# Fitting a nanobody to ribosomal protein L7Ae

A binder for this site on L7Ae, a ribosomal protein from Bacillaceae, faces a mixed chemical problem. Leucine and phenylalanine side chains form a greasy patch on the target's helices, with charged and polar groups close by. Burying the patch releases water, but burying a charge without a partner costs energy.

Target sequence: MTASFLSFLGLAARAGRVKTGDDTVLKEMRKGSLHLVIIASDASPNTQKKFRDKSSYYHVPMLIAKDRDSLGQAIGKHSRVIVGVTDKGFANKLISMLDD

Starting nanobody (VHH): EVQLVESGGGLVQPGGSLRLSCAASGRIPSDYIMGWFRQAPGKGRELVASIDIGDGFTYYPDSVEGRFTISRDNAKRMVYLQMNSLRAEDTAVYYCAAVINEDNSKPEFYWGQGTQVTVSS

The two are predicted to dock like this:
């Protein structure tokens, strides 16, 4: 049994490898500094589509997972709909926790 | 109520080696993350190694990759940090940390008291 997705996301945040917020995450994505974007499952369809289109355009993996309260709490913040991971190692591990 | 106790810190010359130990006690699930952070004077804590106790996945930042190795002994509830080729910039207080998400609410961080590592000629 592996550690939970939220536990590893929390570690990434404590290590300074997480960004959050619409504009901040998009800036990191455009700069090529973002290696994963996580969108809360309870994000609006418009938000999900916006980030799916952006992540596809910039070739950044995207996950839809958990909910805004869980994502926010994991990274030591209030609720968060959009979380970006700026380290490839953390990003790859997080992806593997939700893939087969 | 997880308790973490570090040991193994000390004074070592540049190029030397040191092995840190972290003993974990209390109520600990079978699947969690352990890590080592360090804090140099006037700086924030930075992650230098982590290990997923469940599947053994390890992570290291570039600053220590190839020099530091994290390992575990689940039977003894111990985690180790082998530090080789030490440099003056590795001087810091080293903290063991555990990340535990019991009850699927939110991850909780548990910290030891820290052990001093000094690299000086």
């Amino acid at each position: 049994m592996t550690a939970s997705f939220l536990s590893f996301l929390g570690l990434a945040a404590r290590a300074g490898r997480v960004k959050t917020g619409d504009d901040t995450v998009l800036k990191e994505m455009r700069k090529g500094s973002l290696h994963l974007v996580i969108i809360a499952s309870d994000a609006s369809p418009n938000t999900q589509k916006k980030f799916r289109d952006k992540s596809s355009y910039y070739h950044v993996p995207m996950l839809i997972a958990k909910d805004r309260d869980s994502l926010g709490q994991a990274i030591g913040k209030h609720s968060r709909v959009i979380v970006g991971v700026t380290d490839k190692g953390f990003a790859n591990k997080l992806i593997s926790m939700l893939d087969d | 109520e997880v308790q973490l106790v570090e040991s193994g810190g000390g004074l070592v010359q540049p190029g030397g080696s040191l092995r840190l130990s972290c003993a974990a006690s209390g109520r600990i699930p079978s699947d969690y993350i352990m890590g080592w952070f360090r804090q140099a004077p006037g700086k924030g804590r930075e992650l230098v190694a982590s290990i997923d106790i469940g599947d053994g996945f390890t992570y290291y930042p570039d600053s220590v990759e190839g020099r530091f190795t994290i390992s575990r002994d689940n039977a003894k509830r111990m985690v180790y940090l082998q530090m080789n080729s030490l440099r003056a910039e590795d001087t810091a207080v080293y903290y063991c940390a555990a990340v535990i998400n019991e009850d699927n609410s939110k991850p909780e961080f548990y910290w030891g008291q820290g052990t001093q590592v000094t690299v000086s000629s």

Residues are numbered sequentially along each chain, not by an antibody scheme. All structures and binding effects here are computed, not measured. Each design adds mutations to the best design so far and is compared with it. Mutated positions always belong to the binder, whose three variable loops are CDR1, CDR2 and CDR3.

## 1. Position 33

From what the model says, I to S at position 33 likely diminishes binding greatly. In CDR1, I33 rests against the target's A3, S7 and F8, and with serine the model cannot place the binder reliably. A small polar side chain probably leaves this nonpolar surface poorly covered. The starting design stays.

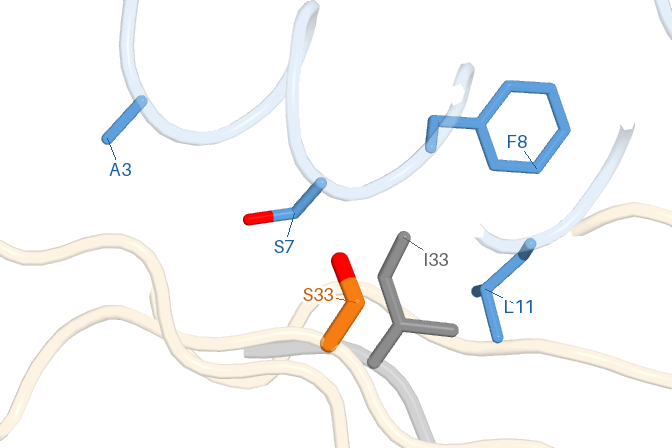
I to S at position 33 beside target A3, S7, F8 and L11, with the old side chain gray, the new one orange and target residues blue. Each close-up shows one of several predicted models, with close polar atoms joined by dashes; the discussion ignores those that don't recur across predictions.

## 2. Position 109

F to L at position 109 is likely a major setback. The CDR3 phenylalanine lies over the target's G10, L11 and R14, whereas the leucine variant has no trustworthy placement. Glycine leaves a helix surface open, and a flat ring may cover it better than a branched chain can. F109 is kept.

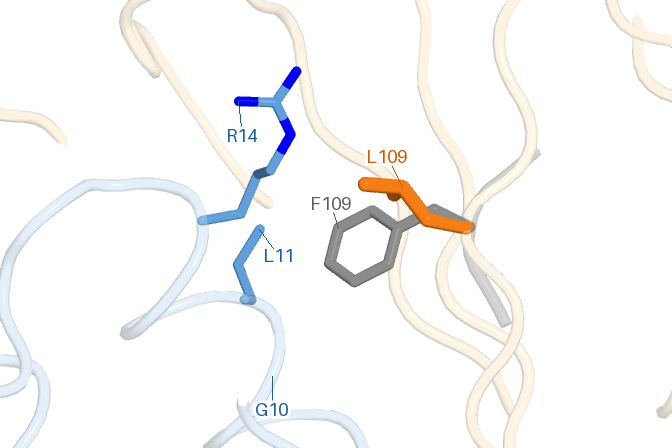
F to L at position 109, laid onto the earlier design's pose, with target G10, L11 and R14.

## 3. Position 57

Taken alone, the variant with F to L at position 57 is predicted to bind about as tightly as the best design so far. This CDR2 residue keeps touching target K93 but lets go of target F8, which binder Y59 now reaches. Other contacts shuffle too, and binder D55 loses its salt bridge to K93. Gains and losses may cancel, and the mutation is not adopted.

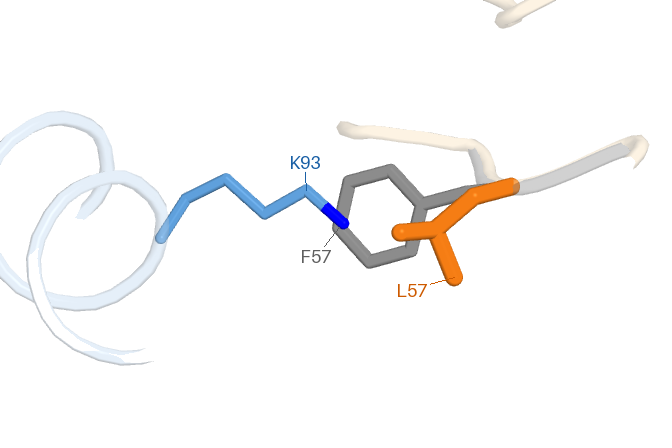
F to L at position 57 near target K93, with the old binder laid onto the new pose.

## 4. Positions 52, 59 and 109

With D to N at position 52, Y to F at position 59 and F to T at position 109 introduced, predicted affinity falls. The original residues supply, respectively, a salt bridge to target K93, a hydrogen bond to target D87 and the ring over target G10. The variant's placement is uncertain and no single mutation can be blamed, though design 2 makes position 109 a suspect. All three are dropped.

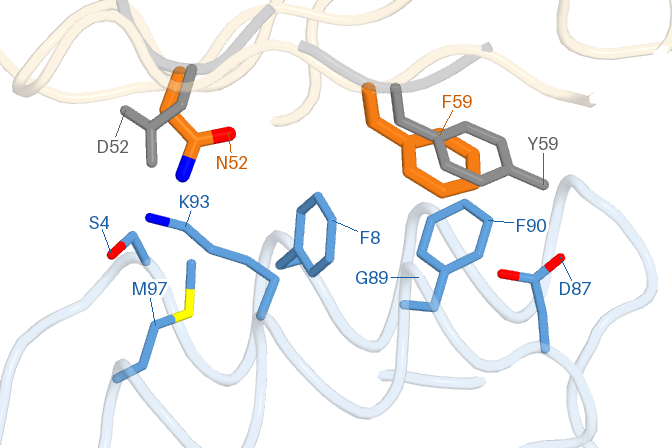
Y to F at position 59 and D to N at position 52, with target residues including D87, F90 and K93.

## 5. Position 32

The model suggests that Y to V at position 32 likely enhances binding. The CDR1 tyrosine only grazes target A3, and valine makes no lasting contact, so the contacts do not explain the gain. This becomes the best design so far.

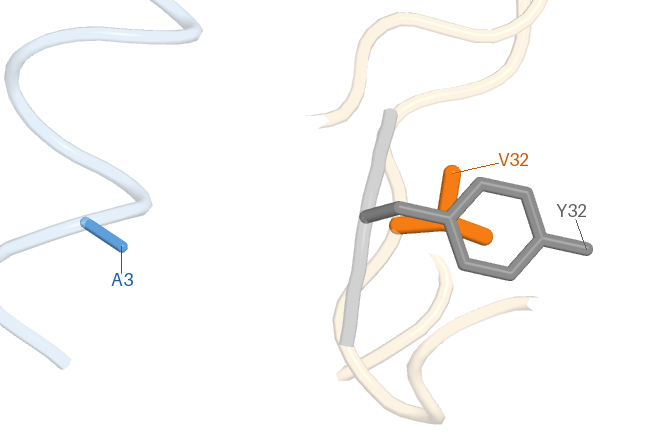
Y to V at position 32, with target A3.

## 6. Position 55

D to W at position 55 is likely a large step back. In CDR2, D55 pairs with target K93. Tryptophan instead leans on target M1 and hydrogen-bonds to its backbone, while binder D52 also loses its bridge to K93. Contact with a probably mobile chain end seems poor compensation for two charge pairs. D55 stays.

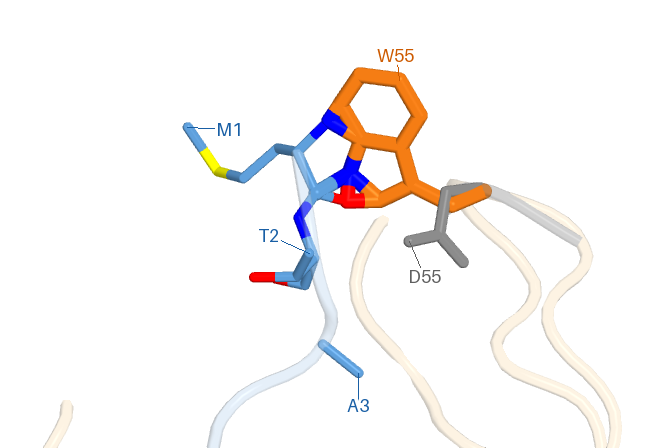
D to W at position 55 with target M1, T2 and A3, the old binder laid onto the new pose.

## 7. Position 33

On its own, I to V at position 33 is expected to make binding much weaker. Isoleucine touches target S7 and F8, while valine, one carbon shorter, reaches only F8. Alongside the serine result, this suggests that the spot needs reach as well as nonpolar character. I33 is retained.

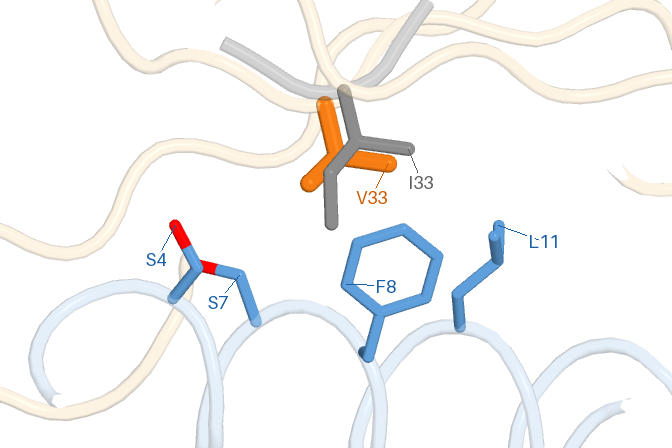
I to V at position 33, with target S4, S7, F8 and L11.

## 8. Position 55

With D to L at position 55, computed affinity drops. Leucine finds no stable partner, and both salt bridges to target K93 disappear again. Binder F57 also leaves target F8, and binder W111 leaves target R14. Two different hydrophobic replacements now point to a preference for aspartate here, and it is kept.

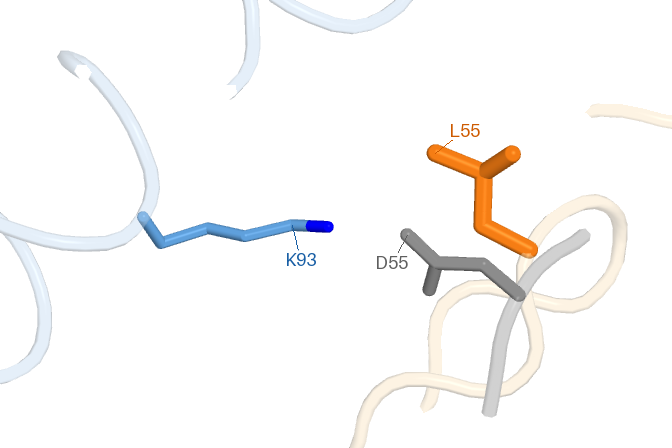
D to L at position 55, with target K93.

## 9. Position 106

According to the model, K to P at position 106 likely weakens binding. Both residues sit against target Q73 from CDR3, so the contacts offer no explanation. Proline may constrain the loop awkwardly next to binder P107. The mutation is set aside.

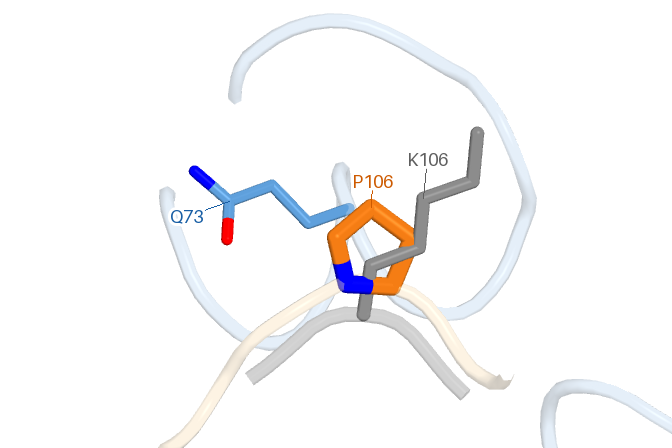
K to P at position 106, with target Q73.

## 10. Positions 33, 57 and 100

Combining I to F at position 33, F to Y at position 57 and I to G at position 100 is likely a setback. F33 adds target S4 and M97 to its contacts, but Y57 loses target F8 and binder L47 loses target L11. In CDR3, G100 brushes target S7, where isoleucine had no regular contact. The bigger ring may disturb its neighbors, though the effects cannot be separated. None is kept.

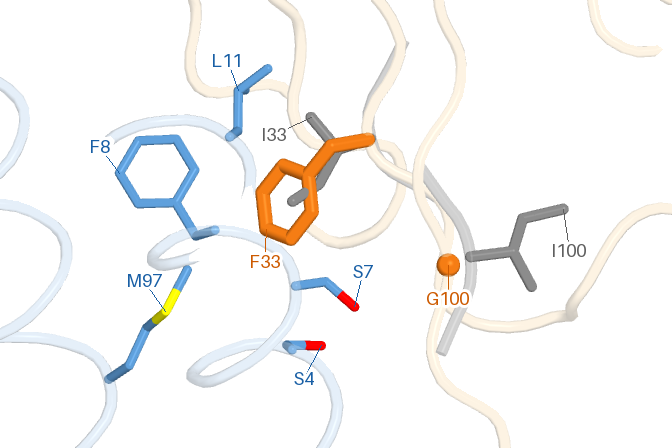
I to F at position 33 and I to G at position 100, with target S4, S7, F8, L11 and M97.

## 11. Positions 100 and 106

The variant with I to W at position 100 and K to A at position 106 is predicted to bind less tightly than the best design so far. W100 only skims target S7, and A106 keeps the contact with target Q73. Binder N101 gains hydrogen bonds to S7 as binder V99 loses its hold there. New hydrogen bonds need not pay, since they replace bonds to water. The pair is not adopted.

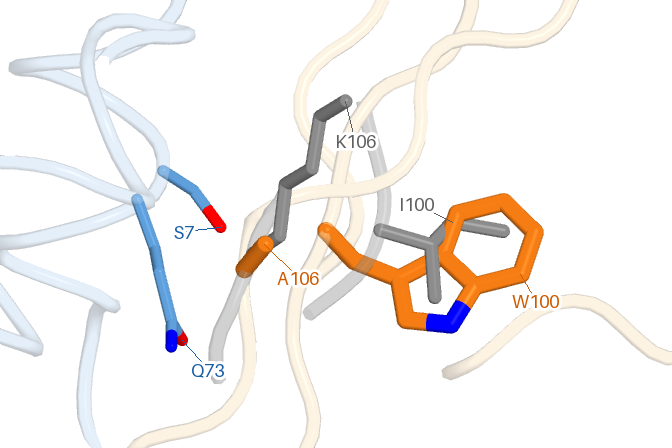
K to A at position 106 and I to W at position 100, with target S7 and Q73.

## 12. Position 100

Once I to D at position 100 is introduced, modelled affinity declines. Aspartate makes only a glancing contact with target S7, which does not account for the loss. The effect may be indirect, through the shape of CDR3. I100 stays.

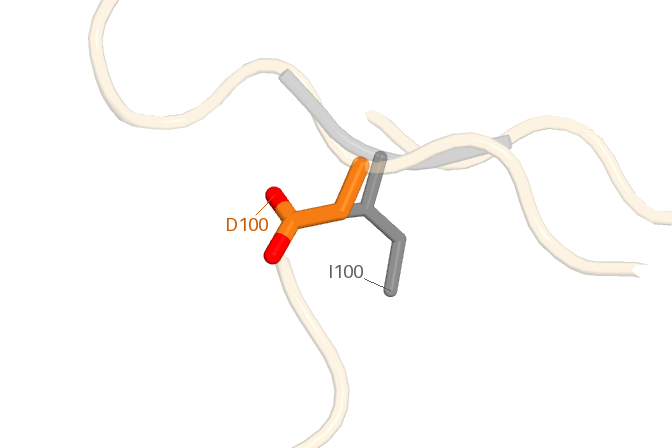
I to D at position 100, with no target residue close enough to draw.

## 13. Positions 52 and 106

From what the model says, D to I at position 52 together with K to A at position 106 likely enhances binding greatly. D52 both bridges to target K93 and lies against target F8. Isoleucine gives up the bridge and keeps the ring contact, while A106 still meets target Q73.

A carboxylate pressed against a nonpolar ring is poorly hydrated, so isoleucine plausibly suits the spot better, with binder D55 still available for K93. Neither mutation is tested alone, so the credit goes to the pair. Both are carried forward.

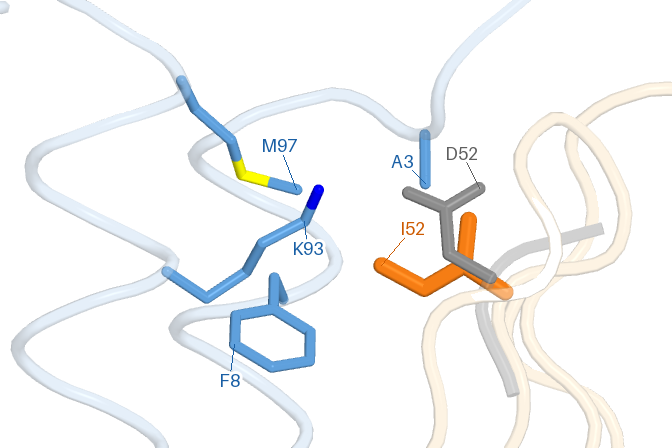
D to I at position 52, with target A3, F8, K93 and M97.

## 14. Positions 101 and 106

N to H at position 101 with A to S at position 106 is likely a severe setback. H101 presses on target S4, L6 and S7, which asparagine only grazes, and S106 adds a hydrogen bond to the backbone of target Q73. The binder also shifts on the target, so these CDR3 contacts may come at the expense of the overall fit. Neither mutation is kept.

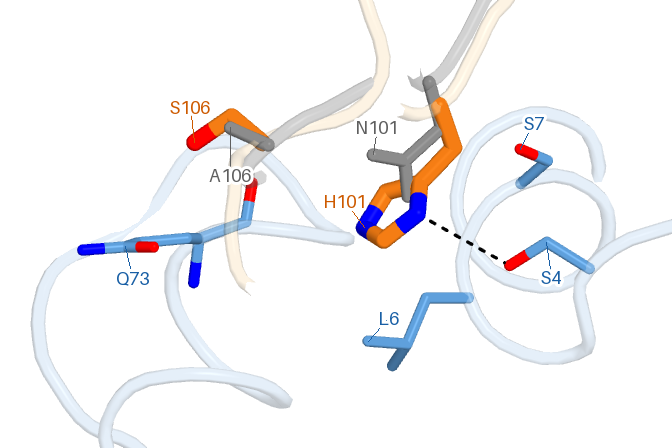
N to H at position 101 and A to S at position 106, with target S4, L6, S7 and Q73.

## 15. Positions 32, 100 and 103

With V to Y at position 32, I to F at position 100 and D to G at position 103, the binder is expected to hold the target more tightly than the best design so far. The restored Y32 has no consistent contact, while in CDR3, F100 and G103 just brush target S7 and L6, respectively.

Elsewhere, binder S30, D55 and N101 gain hydrogen bonds to the target's M1 backbone, T2 and S4, respectively, and binder F109 loses target L11. The loops may settle better around the target's N-terminus, but no one mutation can be credited. All three are carried forward.

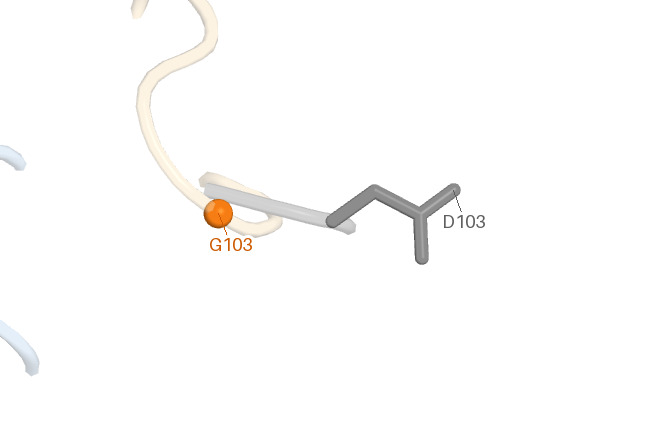
D to G at position 103, with no target residue close enough to draw.

## 16. Positions 52, 100 and 105

With I to K at position 52, F to S at position 100 and S to N at position 105 introduced, predicted affinity falls sharply, and no reliable complex emerges. I52 covers target A3 and F8, whereas F100 and the CDR3 residue S105 have only marginal contacts. Lysine would bring a positive charge beside both target F8 and K93, a plausible but unisolated cause. All three are dropped.

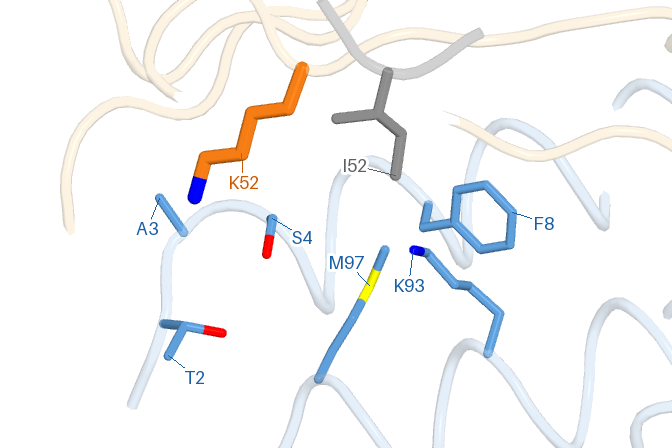
I to K at position 52, with target residues including A3, F8 and K93.

## 17. Positions 104 and 106

The model indicates that N to D at position 104 with A to P at position 106 likely has little effect on binding. These CDR3 residues keep their contacts with target L6 and Q73, respectively. D104 gains a salt bridge to target K66 but also approaches target D67, so attraction and repulsion may offset each other. The best design so far is unchanged.

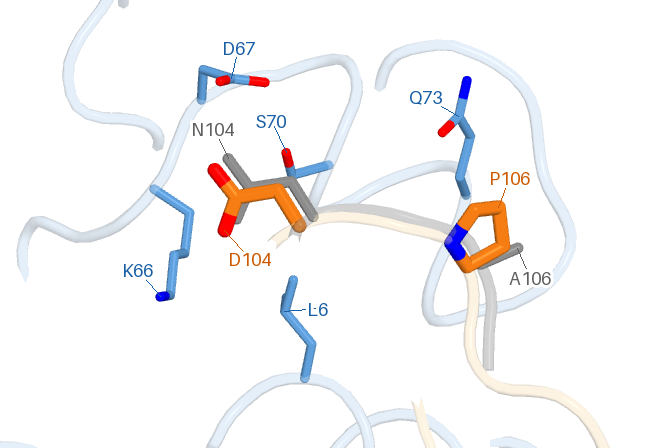
N to D at position 104 and A to P at position 106, with target L6, K66, D67, S70 and Q73.

## 18. Positions 31 and 33

D to T at position 31 with I to F at position 33 is likely a large loss. In CDR1, D31 lightly touches target M1, T2 and A3, while I33 fits against A3, S7 and F8. The model cannot dock the variant with confidence. As in design 10, a ring at 33 may be too bulky, though it is never tested alone. Both mutations are discarded.

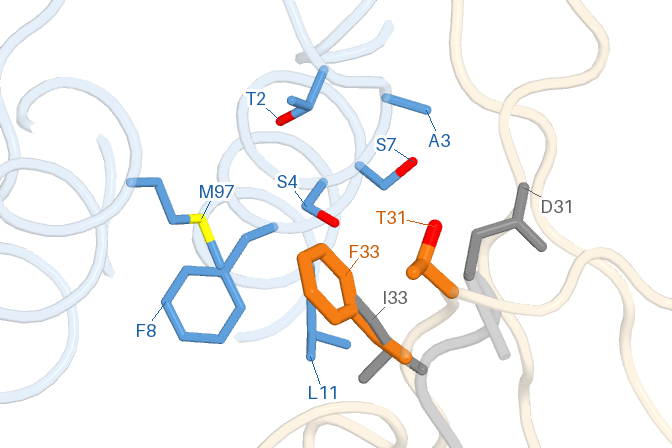
I to F at position 33 and D to T at position 31, with target residues including T2, A3, S7 and F8.

## 19. Positions 52, 55 and 106

The variant with I to T at position 52, D to W at position 55 and A to V at position 106 is predicted to bind far less tightly than the best design so far. Its placement is too uncertain to read contacts from. Threonine offers target F8 less nonpolar surface, tryptophan removes the carboxylate that pairs with target T2 and K93, and valine adds bulk by target Q73. Design 6 suggests that W55 could be enough to cause the loss. None is kept.

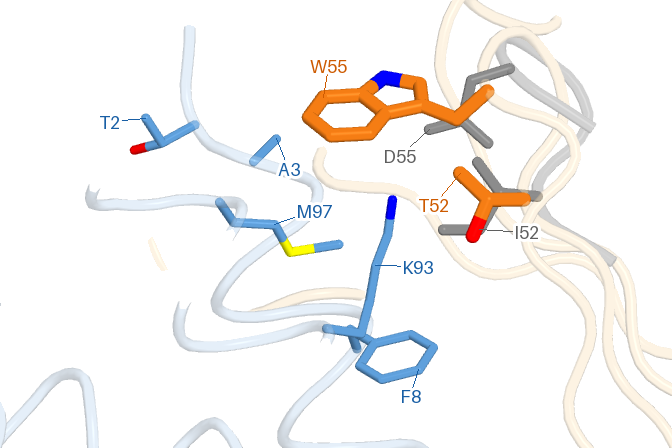
D to W at position 55 and I to T at position 52, with target T2, A3, F8, K93 and M97.

## What this target wants from a binder

Design 15 is the best overall, with a confidently modelled interface and much stronger predicted binding than the start. It differs from the start by D to I at position 52, I to F at position 100, D to G at position 103 and K to A at position 106.

Final sequence: EVQLVESGGGLVQPGGSLRLSCAASGRIPSDYIMGWFRQAPGKGRELVASIIIGDGFTYYPDSVEGRFTISRDNAKRMVYLQMNSLRAEDTAVYYCAAVFNEGNSAPEFYWGQGTQVTVSS

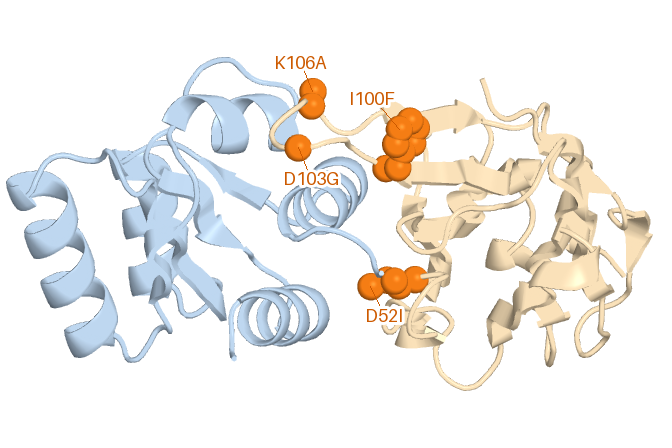
The final complex, with the target pale blue, the binder pale orange and side chains that differ from the start as orange spheres.

The predictions favor a closely fitted nonpolar center. Target F8 is covered by binder I33, I52 and F57. Position 33 prefers isoleucine, while 57 tolerates leucine. The ring of binder F109 belongs over target G10 and R14. The binder's framework residues F37, L47 and W111, never varied here, extend the cover across target L11, R14, A15 and F90.

Around that center, the predictions favor polar groups with specific partners: binder D55 with target K93 and T2, Y59 with target D87, and N101 with target S4. Alanine suffices at 106 beside target Q73, at least in company with I52. Positions 32 and 100 influence predicted binding despite little direct contact.

The changes to avoid, by these predictions, are shrinking 33, removing the ring at 109 and putting a hydrophobic residue at 55. A ring at 33 and polar or charged residues at 52 are also disfavored, though only on evidence from combined mutations. An extra contact or hydrogen bond is not enough by itself, and the predictions favor designs that preserve the central fit.